# An antibody Fv against a DUF2187 family protein

Our starting design was an antibody Fv whose heavy-chain CDR3 lay along a strand of the target, a DUF2187 family protein from Bacillaceae. Nothing here was tested at the bench: the structures and all effects on binding are a model's predictions.

Target: MRRVRASIGNHILFKRNGHNILGYVVIVRQNSVVVKIRRDIAERLKYKNEFTVVNHNNYEIIIEKGTVA

Starting design: VH: QVQLVQSGAEVKKPGSSVKVSCKASGGTFNEFIISWVRQAPGQGLEWMGWILPIDGYQNYAQKFQGRVIITADESSNTAYMELNSLKSEDTAVYYCAKSILWRIKSRGVFRFELNFIWGQGTMVTVSS VL: DIVLTQTPLSLPVSLGDQASISCRSSQSIQGSNGNNYLHWYLQKPGQSPKLLIYKASNRASGVPDRFSGSGSGTDFTLKISRVEAEDLGVYFCSQYGPFGPETFGAGTKLELK

Predicted structure:
């Protein structure tokens, strides 16, 4: 496996409309994750809610030092 | 220990551009996020954007979108902030800051710890 | 954007007093991992900001234990148990979880009566 897949509770960094966005993983699907993003960012992107779907190939997993994944 | 050293003060005319440099020493530059923050005289702090040099990830604050260009040169361990179409309201001290300490990129994973190292600031004065 | 509201904006003290500064966020800044990405800085005249407290309650290296931070979610407090002359200046709170837009409170000036 070349790319580590995010788990529920991880943060990810992904791109939308030219912006790099931090998301919190709430669901892991076969090809993607569902993430929660900051409310103010969701409003700026004109999303109906704070959730969006990101393909496993389109994010970086973000781990704070001392965090167990 | 990483230190951030910025270029010297600048005086600019309205409508021109300024490019402030921020040189990192004492560590691996390309594994740090470099943020830019400004402070108008007597005012609070205003975030402008950031760059992660190694992968070219960056964000700009909405207020500065289209006017600011943040870049990095890994070979010289230097980040740059260029602000275009200067106005008198852009008179401020401009700081670079390292706000994320380091990464270990392995199979799509960044590891980080917060770091709060600030450059000494660069005064930019915009006047006729 | 997340708005940080500091109170008071000016805090006159005598040396040796206890001081308390509040920072309130317009939305929760508590991350899923339980961390509150709320940070406190002191800026002295002519200097860049210097970190005092990170993630609500952690003292930065070299910061005396008379400084303490507390709070979670939207309400945060910085306390100084006995103010010393070197503590005078402007205190800012900041919210910065990685990669999001960073915002700052307007500042609290700690000054002698």
């Amino acid at each position: 496996m070349r790319r580590v897949r995010a788990s529920i509770g991880n943060h990810i960094l992904f791109k939308r409309n030219g912006h790099n966005i931090l998301g919190y993983v709430v669901i892991v699907r076969q090809n993607s994750v569902v993430v929660k993003i900051r409310r103010d960012i969701a409003e700026r992107l004109k999303y109906k809610n704070e959730f969006t779907v990101v393909n496993h190939n389109n994010y970086e997993i973000i781990i704070e030092k001392g965090t167990v994944a | 220990q990483v230190q951030l050293v910025q270029s010297g003060a600048e005086v600019k005319k309205p409508g021109s551009s300024v490019k402030v440099s921020c040189k990192a020493s004492g560590g691996t530059f390309n594994e740090f996020i470099i943020s830019w923050v400004r402070q108008a005289p007597g005012q609070g702090l205003e975030w402008m954007g950031w760059i992660l040099p190694i992968d070219g990830y960056q964000n700009y604050a909405q207020k500065f979108q289209g006017r600011v260009i943040i870049t990095a040169d890994e070979s010289s361990n230097t980040a740059y902030m260029e602000l275009n179409s200067l106005k008198s309201e852009d008179t401020a001290v401009y700081y670079c800051a390292k706000s994320i300490l380091w990464r270990i990129k392995s199979r799509g994973v960044f590891r980080f710890e917060l770091n709060f190292i600030w450059g000494q600031g660069t005064m930019v004065t915009v006047s006729s | 954007d997340i708005v940080l509201t500091q109170t008071p904006l000016s805090l006159p003290v005598s040396l040796g007093d206890q001081a308390s500064i509040s920072c309130r966020s317009s939305q929760s800044i508590q991350g899923s991992n339980g961390n509150n990405y709320l940070h406190w800085y002191l800026q002295k005249p002519g200097q860049s900001p210097k970190l005092l407290i990170y993630k609500a309650s952690n003292r930065a290296s070299g910061v005396p234990d008379r400084f303490s931070g507390s709070g979670s979610g939207t309400d945060f407090t910085l306390k100084i148990s006995r103010v010393e002359a070197e503590d005078l200046g402007v205190y800012f709170c900041s919210q910065y979880g990685p990669f999001g837009p960073e915002t700052f409170g307007a500042g609290t000036k700690l000054e002698l009566k």

Binder residues carry H: or L: for the heavy or light chain, target residues have no prefix, and numbering is sequential along each chain.

H:G108, H:F110 and H:F112 paired through backbone hydrogen bonds with I61, I63 and K65, much like an added strand. Heavy CDR2 sat near L13 and N20, while the light chain reached E64, L22 and R38.

## Trial 1: H:D55A, H:R111Y, L:F99L

We began with H:D55, which had no steady contact, H:R111, which lay against I63, and L:F99, which touched L13 and L22. The replacements were predicted to be beneficial, giving us our current lead.

The pose shifted. H:A55 met N20, H:Y111 covered I63 and K65, L:L99 moved to H11 and I62, and H:Y57 settled against L22 and I41. Trading a positive charge for a ring near K65 may have helped, though we cannot separate the replacements.

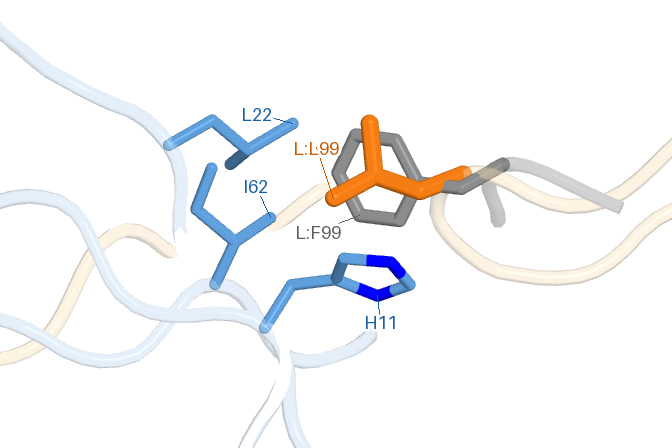
L:F99L with H11, L22 and I62, the old binder overlaid on the new pose; the old side chain is gray, the new one orange and the target blue. Dashes in these pictures mark polar contacts in a single prediction; only those that persist from model to model count as bonds in the text.

## Trial 2: H:Y57D, L:E102Q

H:Y57 rested on L22, R38 and I41, whereas L:E102 had no lasting partner. This variant scored far below the current lead.

H:D57 hydrogen-bonded to the N20 backbone but left the tyrosine's patch, and L:Q102 made no contact. A short, charged side chain probably cannot cover that largely nonpolar surface.

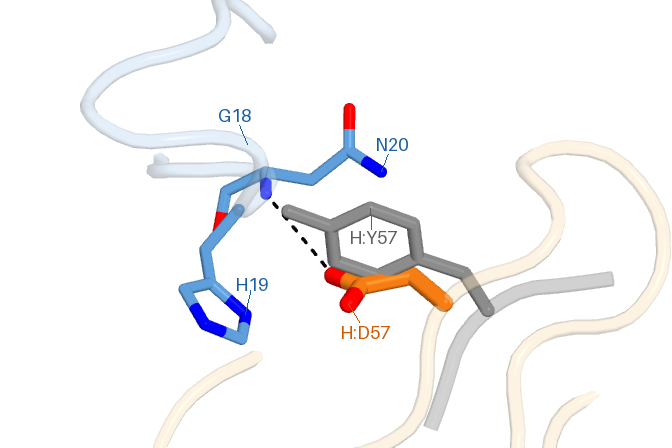
H:Y57D with G18, H19 and N20, the old binder overlaid on the new pose.

## Trial 3: H:Q58T, H:S99N, H:L114W

H:Q58 only grazed R38, and neither H:S99 nor H:L114 steadily touched the target. The result was a better predicted binder and became the current lead.

H:T58 made a backbone hydrogen bond to R38, while H:N99 stayed out of contact. H:W114 both leaned on E64 and hydrogen-bonded to it, as H:F112 let go of that residue. Tryptophan plausibly suits this spot by combining a broad face with a hydrogen-bond donor.

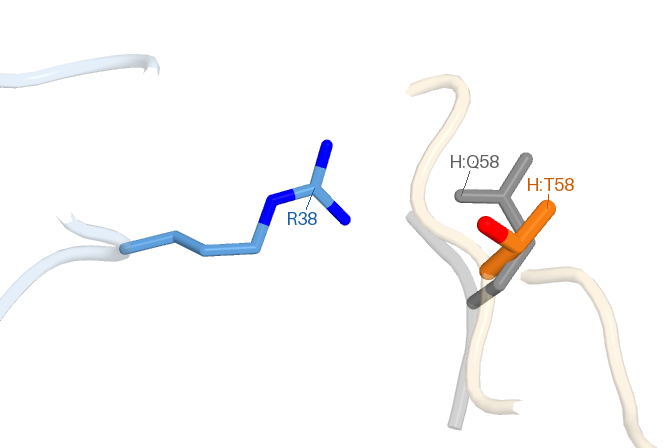
H:Q58T with R38.

## Trial 4: H:L52Y, H:L101W, H:Y111D

H:L52 touched L22, H:L101 brushed I62, and H:Y111 spanned I63 and K65. Together, the replacements were predicted to be strongly deleterious.

The complex could not be placed reliably, so we had no new contacts to read. Crowding by the larger rings or loss of cover over I63 could be responsible.

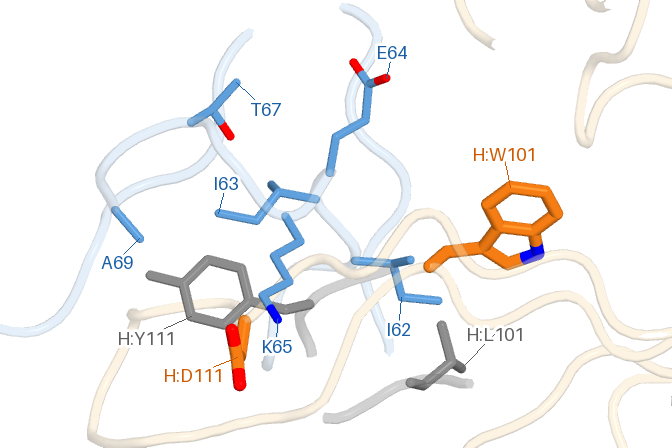
H:Y111D and H:L101W near I62 through K65, overlaid on the earlier design's pose.

## Trial 5: H:K105P, H:E113L

By now H:K105 only skimmed R3 and E60, and H:E113 hardly reached K65. Replacing them was expected to enhance affinity, and this variant became the current lead.

H:P105 remained peripheral, but H:L113 nestled against K65 and V68. Next door, H:W114 paired with the G66 backbone, and H:N115 touched T67 and hydrogen-bonded to the V68 backbone. Leucine may have drawn in the target's tail, and proline may have stiffened the loop.

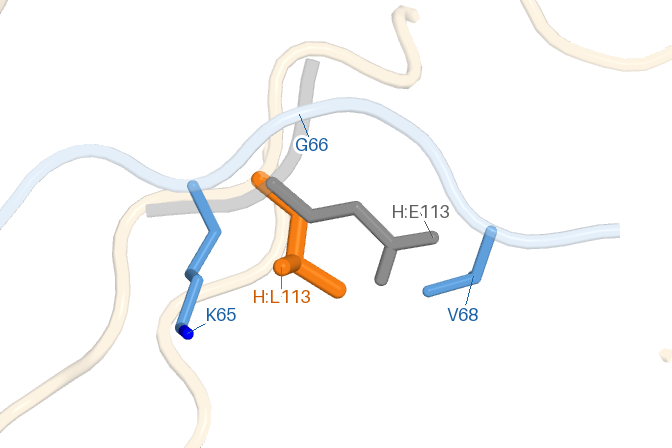
H:E113L with K65, G66 and V68.

## Trial 6: H:Y57D, H:W102E, L:L38A

H:Y57 now also hydrogen-bonded to the L22 backbone; H:W102 and L:L38 had no steady target contact. Here we got a much poorer predicted binder.

No dependable pose emerged. Losing the tyrosine was again a suspect, although the other replacements might have weakened the antibody's own structure.

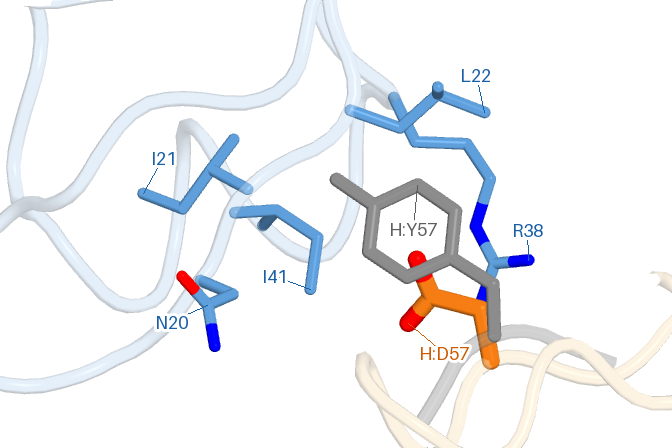
H:Y57D near L22, R38 and I41, overlaid on the earlier design's pose.

## Trial 7: H:L113F, L:Y37S, L:S61R

H:L113 touched K65 and V68, L:Y37 held E64, and L:S61 hydrogen-bonded to the backbone and side chain of T67. The variant scored below the current lead.

H:F113 kept the leucine's partners and added T67. However, L:S37 lost E64, and L:R61 exchanged the T67 bonds for contact with A69. Those light-chain losses seem the likelier cause.

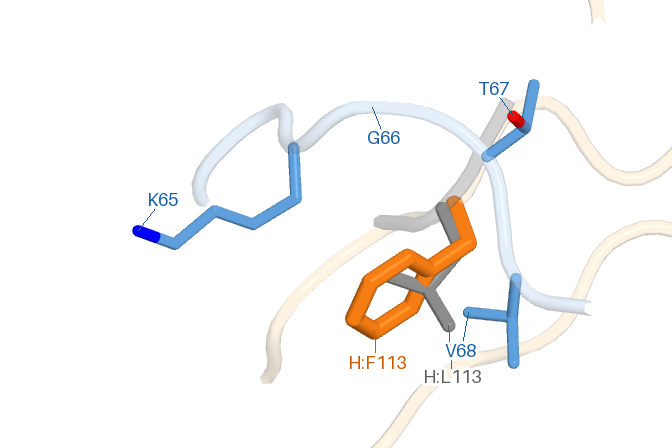
H:L113F with K65 through V68.

## Trial 8: H:L101I, H:R107A, H:F112I

H:L101 brushed I62, H:R107 lay against M1 and V4, and H:F112 paired with the I63 and K65 backbones. These replacements were expected to reduce affinity sharply.

H:I101 lost contact, and H:A107 kept M1 and the backbone bond to V4 but no longer nestled against that valine. H:I112 gained I62 yet dropped the K65 bond, suggesting that the strand pairing had frayed.

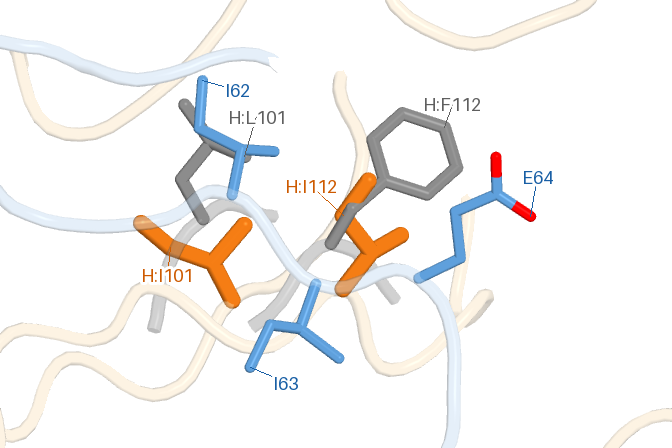
H:F112I and H:L101I with I62, I63 and E64.

## Trial 9: H:F32Y, H:W114Y, H:N115D

H:F32 was out of contact, H:W114 engaged E64 and G66, and H:N115 engaged T67 and V68. The prediction was for a poorer binder.

H:Y32 touched nothing, and H:Y114 preserved the tryptophan's interactions. H:D115 retained only the V68 backbone bond, while L:S61 lost bonds to T67. A looser hold on the tail may explain the decline.

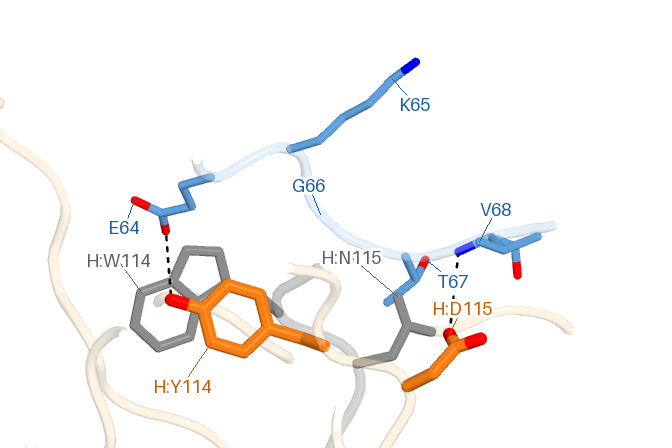
H:W114Y and H:N115D with E64 through V68.

## Trial 10: H:Y57M, H:R107W, H:Y111D

H:Y57 covered L22, R38 and I41, H:R107 met M1 and V4, and H:Y111 covered I63 and K65. This combination scored far below the current lead.

Its binding position was too uncertain to interpret. Removing both tyrosines may have stripped away too much contact surface.

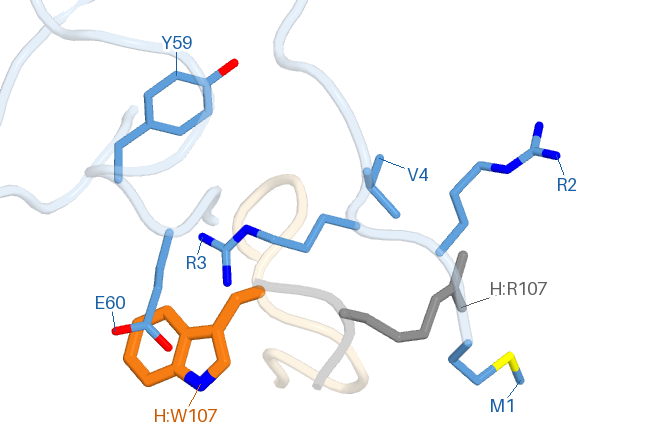
H:R107W near M1 through V4, Y59 and E60, overlaid on the earlier design's pose.

## Trial 11: H:Y111K, H:F112M, L:S61G

H:Y111 and H:F112 both engaged I63 and K65, and L:S61 held T67. The replacements were predicted to be highly deleterious.

H:M112 preserved the backbone pairing. H:K111 kept the tyrosine's partners but brought a positive charge beside K65, L:G61 hardly reached T67, and H:N115 lost bonding to the tail. Repulsion and a loosened tail could both have contributed.

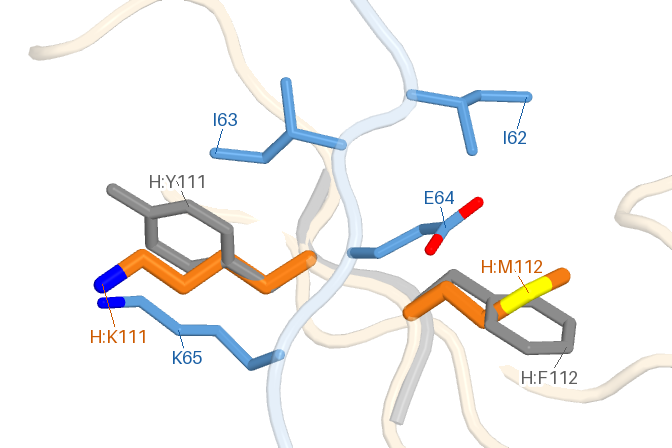
H:F112M and H:Y111K with I62 through K65.

## Trial 12: L:Y54S, L:K55N, L:L99N

Framework residue L:Y54 lay over G66 and T67, L:K55 formed a salt bridge with E64, and L:L99 touched H11 and L22. Affinity was expected to fall steeply.

None of the new residues kept a steady contact. These small polar side chains apparently could replace neither the nonpolar surface nor the charge.

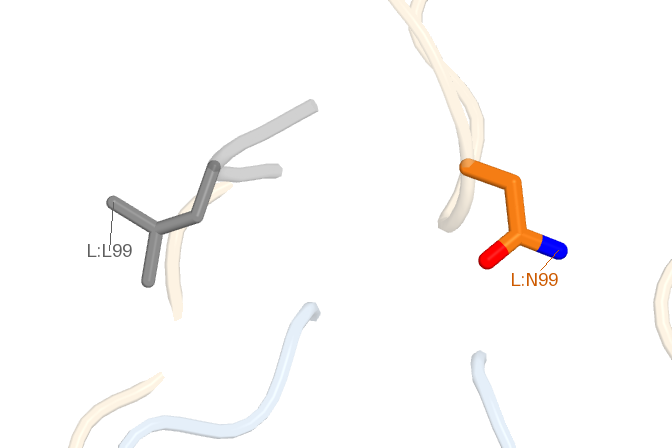
L:L99N, the old binder overlaid on the new pose, with no target residue close enough to draw.

## Trial 13: H:F110V, L:K55N, L:A60S

H:F110 touched L13, E60 and I62, L:K55 paired with E64, and L:A60 grazed T67. This design was a poorer predicted binder.

H:V110 kept its backbone pairing but fell short of L13, and L:N55 offered E64 a hydrogen bond in place of a salt bridge. L:S60 made no contact, and L:S61 lost its T67 bonds. Any of these losses might have mattered.

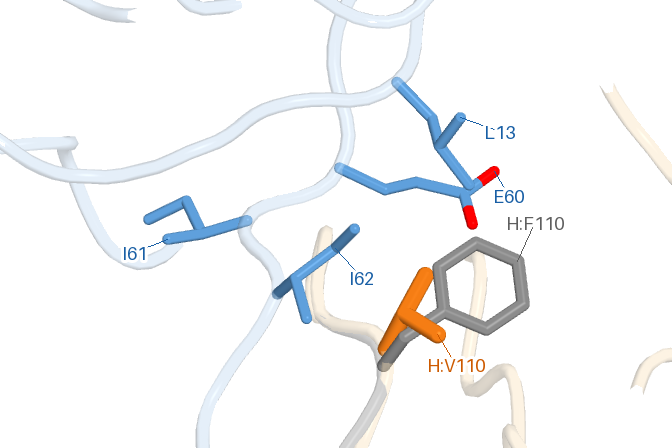
H:F110V with L13, E60, I61 and I62.

## Trial 14: H:Y57R, H:Y111I

H:Y57 sat on L22, R38 and I41, and H:Y111 on I63 and K65. With both replaced, the design scored far below the current lead.

H:R57 turned to L13 and N20 and formed a salt bridge with E60, while H:I111 kept only K65. The new charge pair apparently did not repay the lost aromatic contacts.

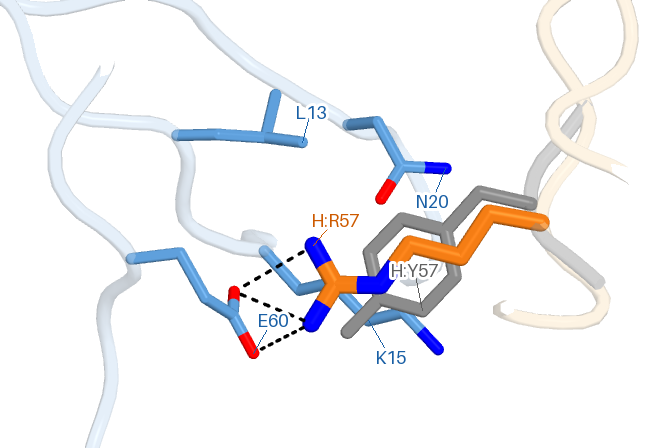
H:Y57R with L13, K15, N20 and E60, the old binder overlaid on the new pose.

## Trial 15: H:Y57D, H:V109I

H:Y57 occupied the patch around L22, and H:V109 touched V4 and I63. The pair was predicted to be strongly deleterious.

H:D57 left for a salt bridge with K15, and H:T58 lost R38. Because H:I109 kept the valine's contacts, the missing tyrosine is the more probable explanation.

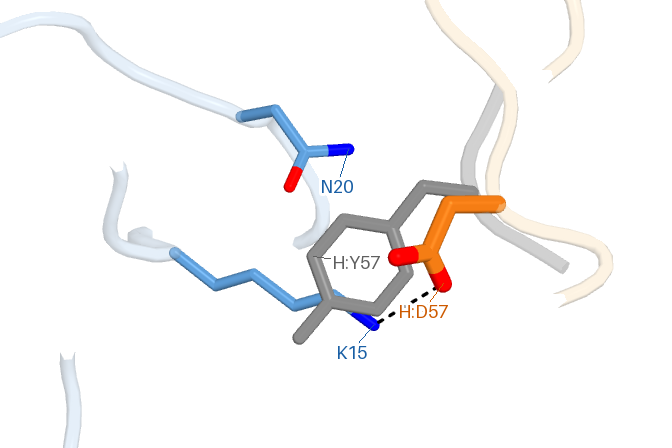
H:Y57D with K15 and N20, the old binder overlaid on the new pose.

## Trial 16: H:N115M, L:A60L, L:S61E

H:N115 held T67 and V68, L:A60 grazed T67, and L:S61 hydrogen-bonded to it. We obtained a far poorer predicted binder.

L:L60 leaned on T67, but H:M115 and L:E61 had no steady partners. The tail seems to prefer compact hydrogen-bonding groups at those latter positions.

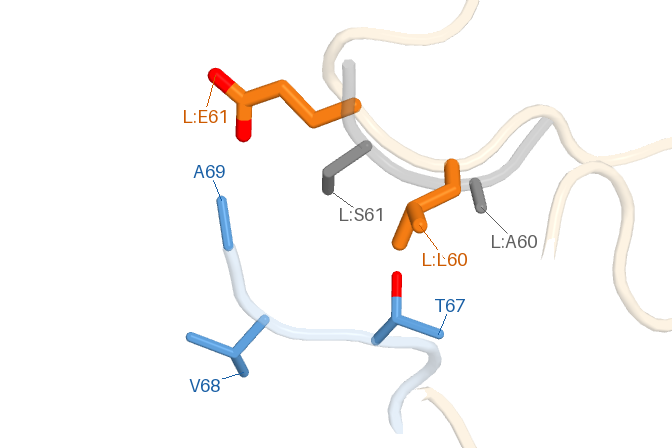
L:S61E and L:A60L with T67, V68 and A69.

## Trial 17: H:T58W, L:N35Y

H:T58 made a backbone bond to R38, and L:N35 lightly touched E64. The replacements were expected to reduce affinity.

H:W58 kept that bond and lay against R38, and L:Y35 met E64. Meanwhile H:L113 lost K65 and V68, and H:W114 lost G66. The added bulk may have eased CDR3 away from the tail.

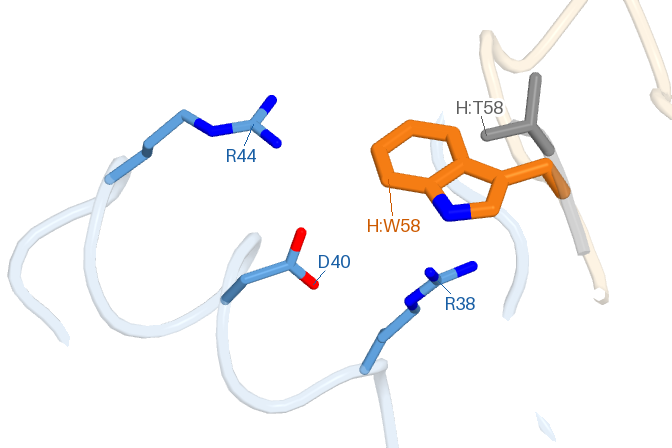
H:T58W with R38, D40 and R44.

## Trial 18: H:S106I, H:R107V, H:F112I

H:S106 skimmed M1 through R3, H:R107 engaged M1 and V4, and H:F112 paired with I63 and K65. The variant scored far below the current lead.

H:I106 only grazed R3, and H:V107 kept the arginine's contacts. H:I112 again gained I62 and lost the K65 bond, and the following residues lost tail contacts. Branching close to the backbone may disturb the pairing here.

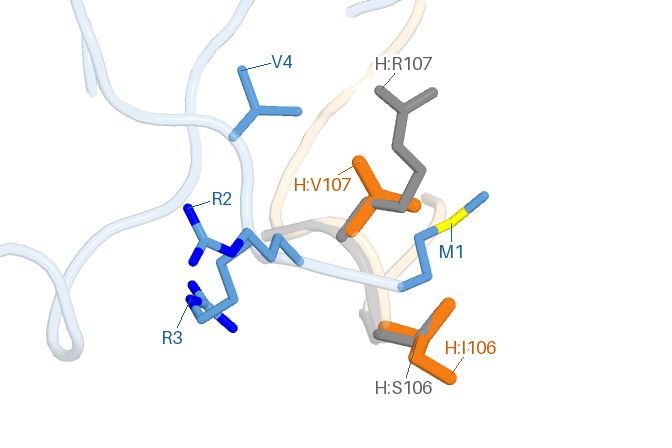
H:R107V and H:S106I with M1 through V4.

## What this target wants from a binder

The best design came from trial 5 and carried H:D55A, H:Q58T, H:S99N, H:K105P, H:R111Y, H:E113L, H:L114W and L:F99L. It was a far better predicted binder than the start, with a confidently modelled interface.

Final design: VH: QVQLVQSGAEVKKPGSSVKVSCKASGGTFNEFIISWVRQAPGQGLEWMGWILPIAGYTNYAQKFQGRVIITADESSNTAYMELNSLKSEDTAVYYCAKNILWRIPSRGVFYFLWNFIWGQGTMVTVSS VL: DIVLTQTPLSLPVSLGDQASISCRSSQSIQGSNGNNYLHWYLQKPGQSPKLLIYKASNRASGVPDRFSGSGSGTDFTLKISRVEAEDLGVYFCSQYGPLGPETFGAGTKLELK

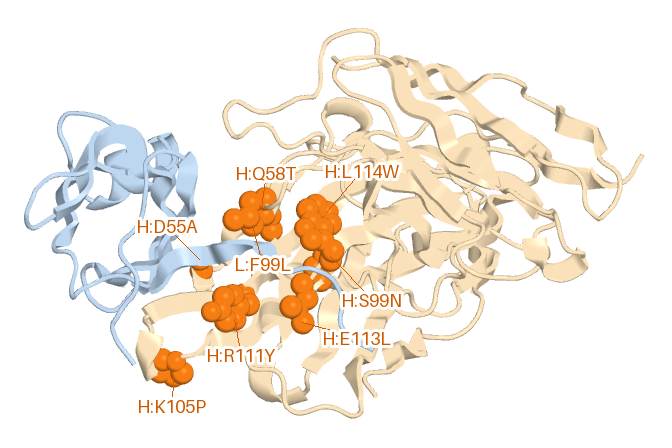
The final complex, with the target pale blue, the binder pale orange and side chains that differ from the start as orange spheres.

Because replacements came in groups, our preferences for single positions are inferences. The predictions favor a CDR3 that pairs with the backbone from I61 to G66. Along it, they favor aromatic residues at H:110 through H:112, a nonpolar H:113 against K65 and V68, and a hydrogen-bonding ring at H:114 over E64.

Around that strand, they favor H:Y57 on L22, R38 and I41, with L:Y37 and L:K55 holding E64. The tail around T67 appears best served by the compact, polar H:N115 and L:S61, supported by L:Y54, and the H11 and L22 patch by a nonpolar L:99.

They argue against charge at H:57 or H:111, isoleucine at H:112, and long side chains at H:115 or L:61. New salt bridges and extra bulk did not pay in these predictions when established contacts were lost along the way.